The target was a bacterial Tim44-like domain-containing protein, possibly just one domain of it. The site was a mostly hydrophobic patch of β-strands, bordered by a loop and several basic side chains.

Target sequence: MRKRALELARSWERELMDLRNQGRRNCIENIALRNTEITEACTEQSQDYITVHVEANLEDFTIDEKSGITVAGSKSDLVDFEEFWTFSRPVGPNRWKLTAVQQP

Starting nanobody: EVQLVESGGGLVQPGGSLRLSCAASGFTISNYIMAWFRQAPGKEREFVAESIIAALKSYGASVVGRFTMSRDDSKNTVYLQMNSLRAEDTAVYYCAANTNFYDSDEFDYWGQGTLVTVSS

Predicted starting complex, target first:
Amino acid sequence: MRKRALELARSWERELMDLRNQGRRNCIENIALRNTEITEACTEQSQDYITVHVEANLEDFTIDEKSGITVAGSKSDLVDFEEFWTFSRPVGPNRWKLTAVQQP
Amino acid sequence: EVQLVESGGGLVQPGGSLRLSCAASGFTISNYIMAWFRQAPGKEREFVAESIIAALKSYGASVVGRFTMSRDDSKNTVYLQMNSLRAEDTAVYYCAANTNFYDSDEFDYWGQGTLVTVSS
């Protein structure tokens, strides 16, 4: 659920299908959070919601699965990304769950 | 190899305080959800505290207002400060990590636990 929401927010569905047809795989590795900040908090219909603004660095590269050679991106060059993560829980002393990821 | 090692447990009188530590190795705690659970003899494991990011924490009803969870990213360590301890806080306390929170709400790494006994 959360992974699919992230994939849709990044418009990856068509891109992932194209990569698979080419025998390639996109790799996102070594995520390092630079900044996290609560930007919204609310309660609706007996659910608490907290939205966190996230800034991070990561490696984003594509390999040819047969050869292992990097064909797009760079393992040595970090890519900055920015997302909003929404956590929710039933009102009360309950654990938070990641329920949405959005791009700016 | 991922490891979580709890320490700081011991015997303490009611009303006292104790600070537990959980040292992590093999991963960076700042990127993941960290939590404390406890289990008393004959009872189910109980949620105590979680830290999703430094700013977002939650606590179980039985400990809210008395326990505080914190992180020290420079030491790759989480802490549980336990104040105003009661006999019912007696349990083995476990540190846990969820390193796959995009896909799962379950904690995938657990420490061996540290015993806290609250007794006069």

Numbering runs sequentially along each chain, not by an antibody scheme. Every structure and outcome here is a model's prediction, untested by experiment.

At the start, the binder's CDR2 residues I52, I53 and L56 covered target T36, I50, V52, F87 and W96, while F101 and Y102 of CDR3 lay against target W85. Binder F47, E50 and D105 gathered around target R95, and N31 of CDR1 hydrogen-bonded to the backbone of target I31.

The first substitution, Y59→P in CDR2, was computed to weaken binding. The tyrosine had only grazed target P93, and the variant could not be placed with confidence. Proline removes a backbone NH and restricts the chain, so the cost may have been to the nanobody's own shape.

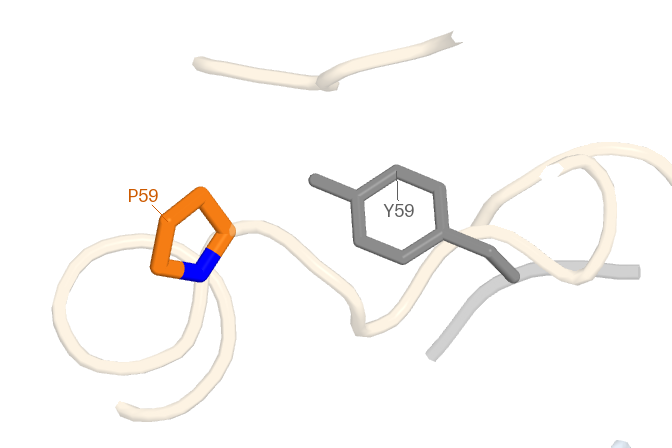
Y59→P laid onto the earlier pose, with the old side chain gray, the new one orange, and no target residue (blue in the close-ups) near enough to draw. Dashes in these pictures mark polar contacts in a single prediction; the text counts only contacts that most of the models share.

Set against the starting design, I53→V was indistinguishable in predicted binding. The isoleucine had rested on target T36 and V52, but the valine variant had no reliable pose, leaving it uncertain whether the shorter side chain did the same job. I53 stayed.

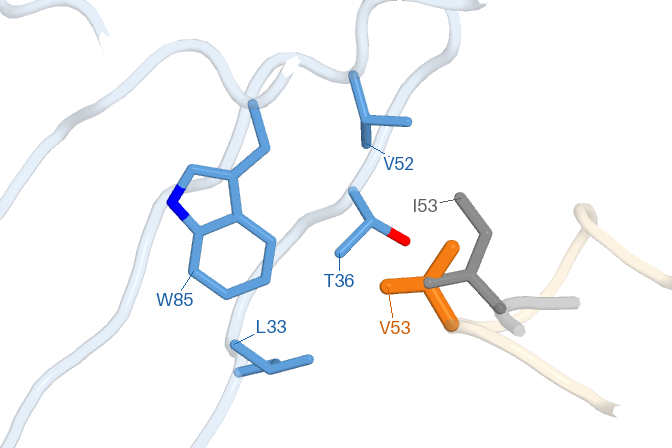
I53→V with target L33, T36, V52 and W85.

The A55→G variant, also in CDR2, was a better predicted binder and became the best design so far. The alanine had brushed target I38, and glycine made no lasting contact. Its neighbors gained, however: binder I53 reached target W85 and F87, and binder A54 settled on target I38. A more accommodating backbone probably let the loop seat itself better.

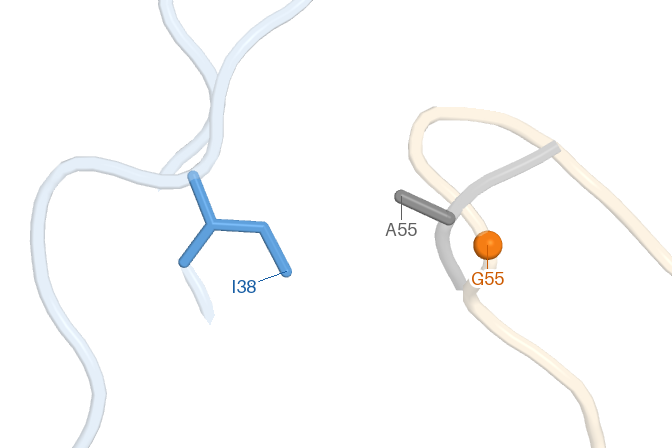
A55→G with target I38.

Combining S58→M in CDR2 with F107→V in CDR3 gave far weaker computed binding. The serine had sat lightly against target R89 and N94 through W96, and the phenylalanine just reached target R95. No trustworthy pose emerged. Crowding at 58 or lost aromatic support under CDR3 could each have been responsible.

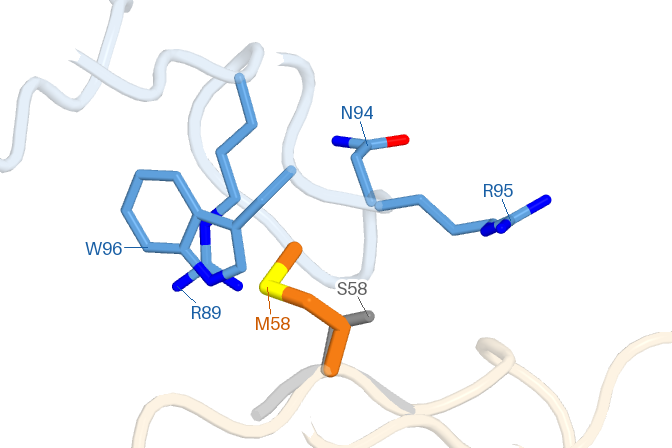
S58→M laid onto the earlier pose, with target R89, N94, R95 and W96.

Against the best design so far, S58→Q with F101→Y was predicted to be inferior. The glutamine lay along target P93, N94 and R95 and hydrogen-bonded to the N94 backbone. The tyrosine kept the phenylalanine's contact with target W85 but lost target L33. A hydroxyl may sit poorly on that greasy surface, though either substitution could have caused the decline.

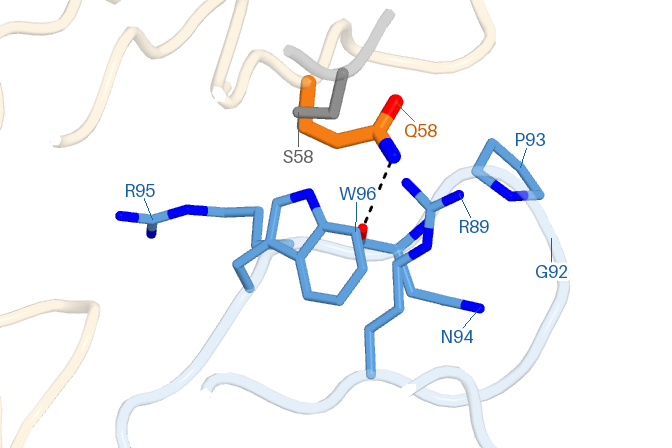
S58→Q with target R89 and the loop from G92 to W96.

L56→Y made a worse binder in the model. The leucine had nestled among target I50, F87 and W96; tyrosine kept I50 and W96 but traded F87 for I38. Binder N31 also gained contact with target L33. I would infer that a compact aliphatic side chain fitted this hollow better than a long, flat ring.

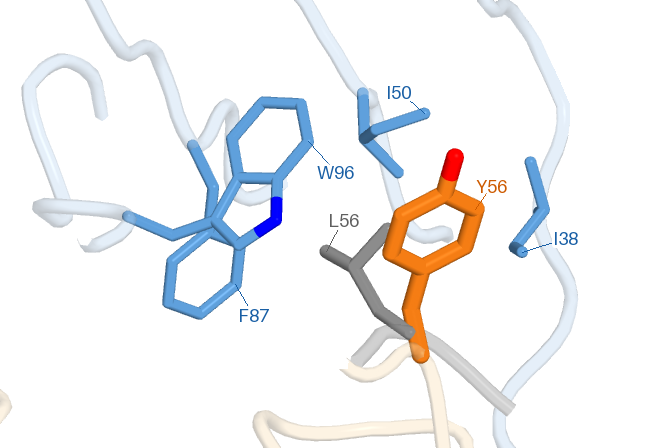
L56→Y with target I38, I50, F87 and W96.

Computed binding was essentially unaltered by S58→A alone, and it was not kept. Alanine skimmed target R89, N94, R95 and W96 just as serine had, suggesting that the hydroxyl contributed little.

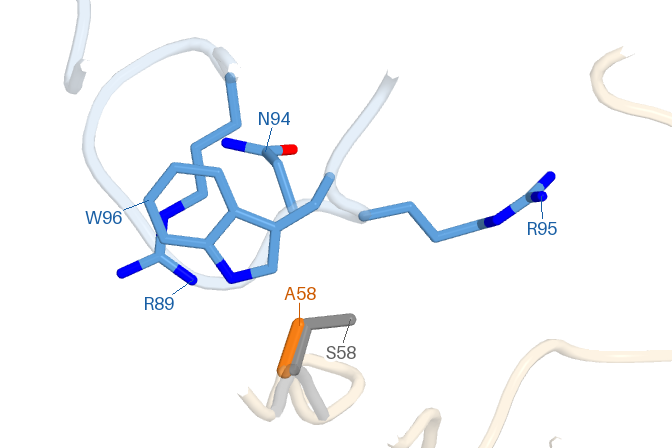
S58→A with target R89, N94, R95 and W96.

The variant pairing I52→V in CDR2 with T99→N in CDR3 proved superior in predicted binding, and both substitutions were carried forward. Binder V52 stayed on target F87 but gave up W96. Where threonine had made no steady contact, N99 leaned on target I31 and hydrogen-bonded to its backbone. An amide suits exposed strand backbone, so this is the likelier source of the gain, but neither change was tried alone.

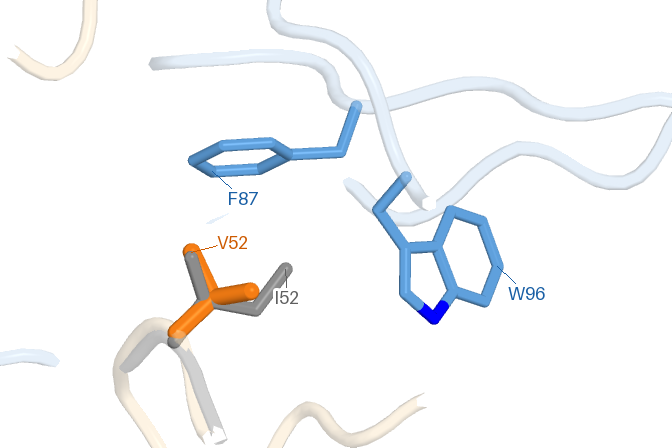
I52→V with target F87 and W96.

With E50→D and Y102→H, the nanobody was expected to bind less well. The shorter aspartate kept the salt bridge to target R95 but no longer lay against that side chain, and histidine scarcely reached target L98, on which the tyrosine had rested. Binder S58 gained contact with target R95 and hydrogen bonds to the loop's backbone, while binder N99 lost its bond to target I31. Both substitutions reduced nonpolar contact, which may have outweighed the new bonds.

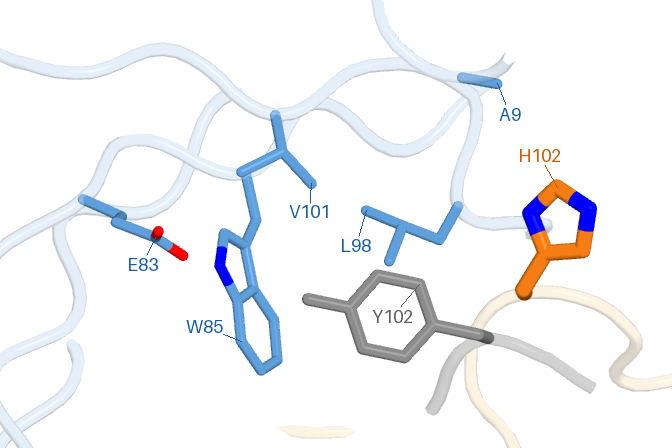
Y102→H with target A9, E83, W85, L98 and V101.

For A54→F in CDR2, the computed result was much weaker binding. The alanine had touched target V52; the ring spread across target T36, V52, V54, W85 and F87, and the pose shifted. Binder F101 and S104 found new backbone hydrogen bonds at target L98 and W96. Meanwhile binder N31 lost its hold on target A32 and L33, and binder I53 left target V52. The ring seems to have acted as a wedge, making contacts by displacing others.

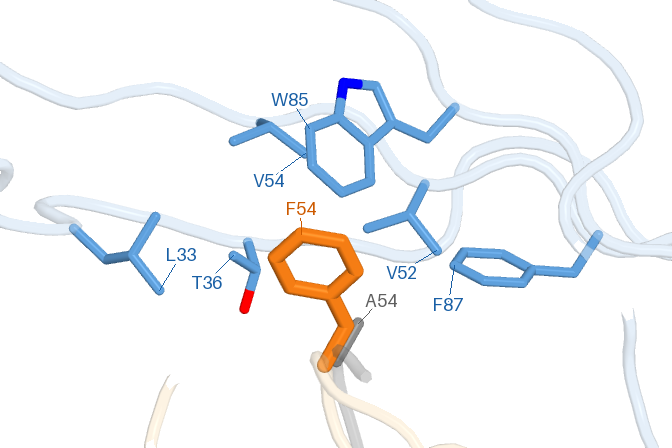
A54→F with target L33, T36, V52, V54, W85 and F87, the old binder laid onto the new pose.

K57→M in CDR2 was predicted to bind about as well as the best design so far, and was not adopted. Both residues hydrogen-bonded to target W96 through their own backbone, an interaction that needs no particular side chain.

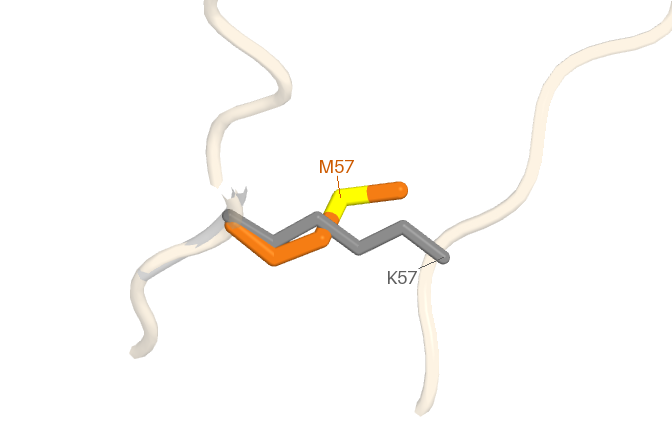
K57→M, with no target residue close enough to draw.

The Y102→F variant was an equally good binder in the model, so tyrosine remained. Either ring lay on target L98, which suggests that the aromatic surface mattered more than the hydroxyl.

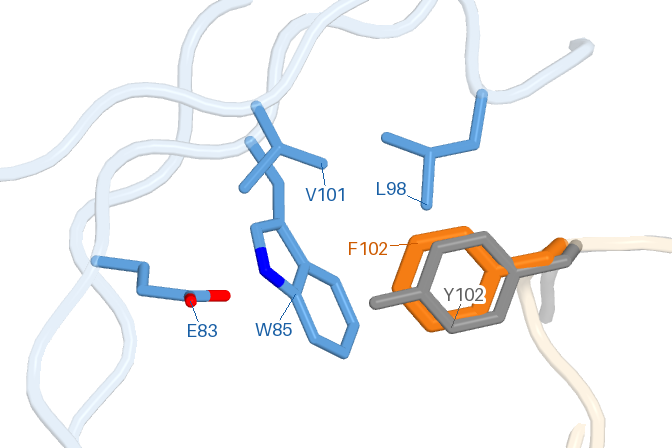
Y102→F with target E83, W85, L98 and V101.

F101→M lowered computed binding. The phenylalanine had spanned target I31 and W85, whereas methionine held only W85. Binder N99 lost its hydrogen bond to target I31, although binder F107 closed onto target R95. Like tyrosine earlier, methionine lost touch with the strand carrying target I31 and L33, so phenylalanine's broad, nonpolar ring appears well suited to bridging from there to W85.

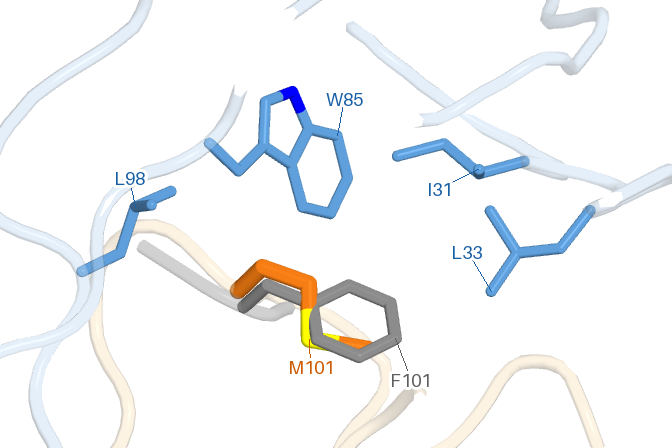
F101→M with target I31, L33, W85 and L98.

Compared with the best design so far, K57→E came out ahead in predicted binding and was kept. The backbone bond to target W96 persisted, and binder Y102 gained target W85. Yet binder E50 lost its packing against target R95, and binder I53 drew back from target W85 and F87, so the contacts do not explain the gain. Since uncharged methionine had made no difference, longer-range attraction between the glutamate and target R89, R95 and K97 is a plausible cause.

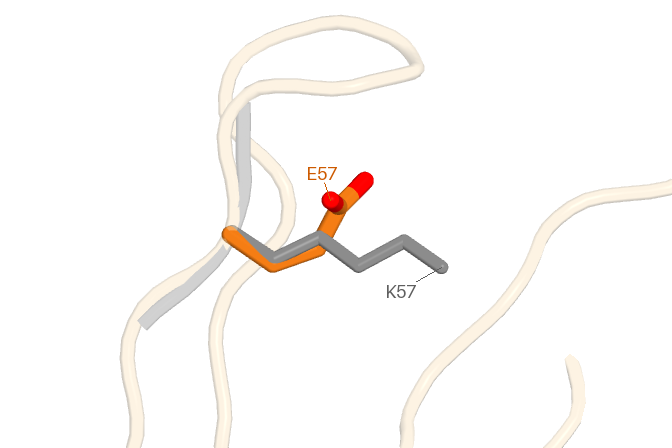
K57→E, with no target residue close enough to draw.

G55→S bound about equally well in the model, and glycine was retained. Both only grazed target I38. Glycine was evidently not essential, perhaps because serine also suits a turn better than the original alanine did.

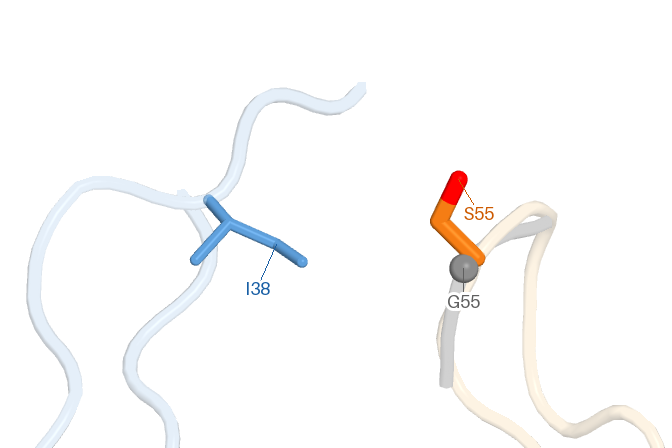
G55→S with target I38.

Together, S30→R in CDR1, S58→A and N98→T in CDR3 gave tighter computed binding, and all were carried forward. Where serine had barely reached target L33, binder R30 lay along target R34 and hydrogen-bonded to the backbone of L33 and R34. Binder position 58 still skimmed the target loop, and position 98 made no steady contact before or after. Binder E50 regained its packing on target R95 and bonded to the W96 backbone, and binder V52 reached target W96. In exchange, binder F101 left target I31, and binder Y102 lost target W85 and a hydrogen bond to E83. The arginine is the most plausible contributor, given that S58→A had been neutral earlier, but it was never isolated.

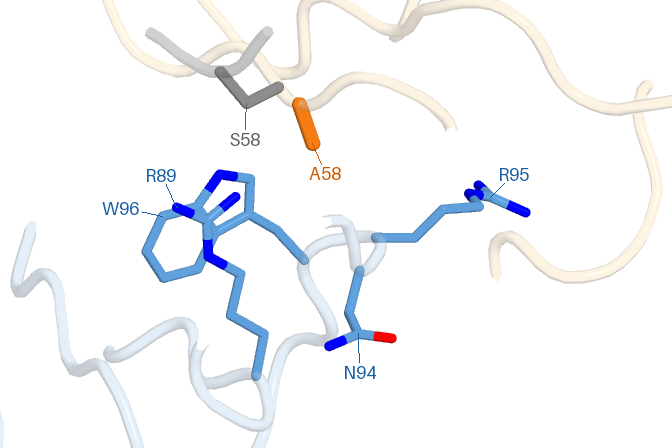
S58→A with target R89, N94, R95 and W96.

That variant was the best overall, with a confidently modelled interface and far better predicted binding than the start. It carried S30→R, I52→V, A55→G, K57→E, S58→A, N98→T and T99→N.

Final nanobody: EVQLVESGGGLVQPGGSLRLSCAASGFTIRNYIMAWFRQAPGKEREFVAESVIAGLEAYGASVVGRFTMSRDDSKNTVYLQMNSLRAEDTAVYYCAATNNFYDSDEFDYWGQGTLVTVSS

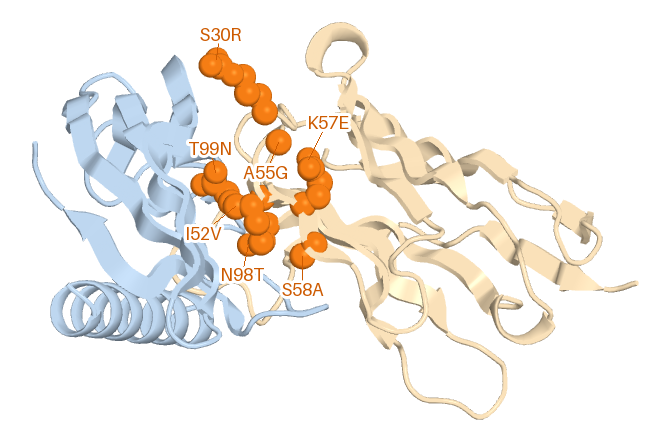
The whole final complex, with the target pale blue, the binder pale orange and the side chains that differ from the start as orange spheres.

For this target, the predictions favor a closely fitted hydrophobic center. Aliphatic side chains at binder 52, 53 and 56 cover target T36, I50, V52, F87 and W96, with leucine preferred to tyrosine at 56. Phenylalanine at binder 101 bridges target L33 and W85, and tyrosine or phenylalanine at 102 covers target L98.

Around that center, they favor polar side chains that reach the backbone of target I31 through R34, as binder R30, N31 and N99 did. They also favor acidic residues toward the basic side: binder E50 paired with target R95, binder D105 with target K97, and E57 nearby. Binder F47 and F107 provide aromatic packing against target R95.

The modelling supports keeping binder 54, 55 and 58 small, with glycine or serine at 55. It argues against a ring at 54, proline at 59 and methionine at 101. Less certainly, because they were only tried in pairs, it disfavors long side chains at 58, tyrosine at 101, and smaller replacements at 50, 102 and 107. Added contacts did not raise predicted binding when they came at the expense of those already holding the nanobody in place.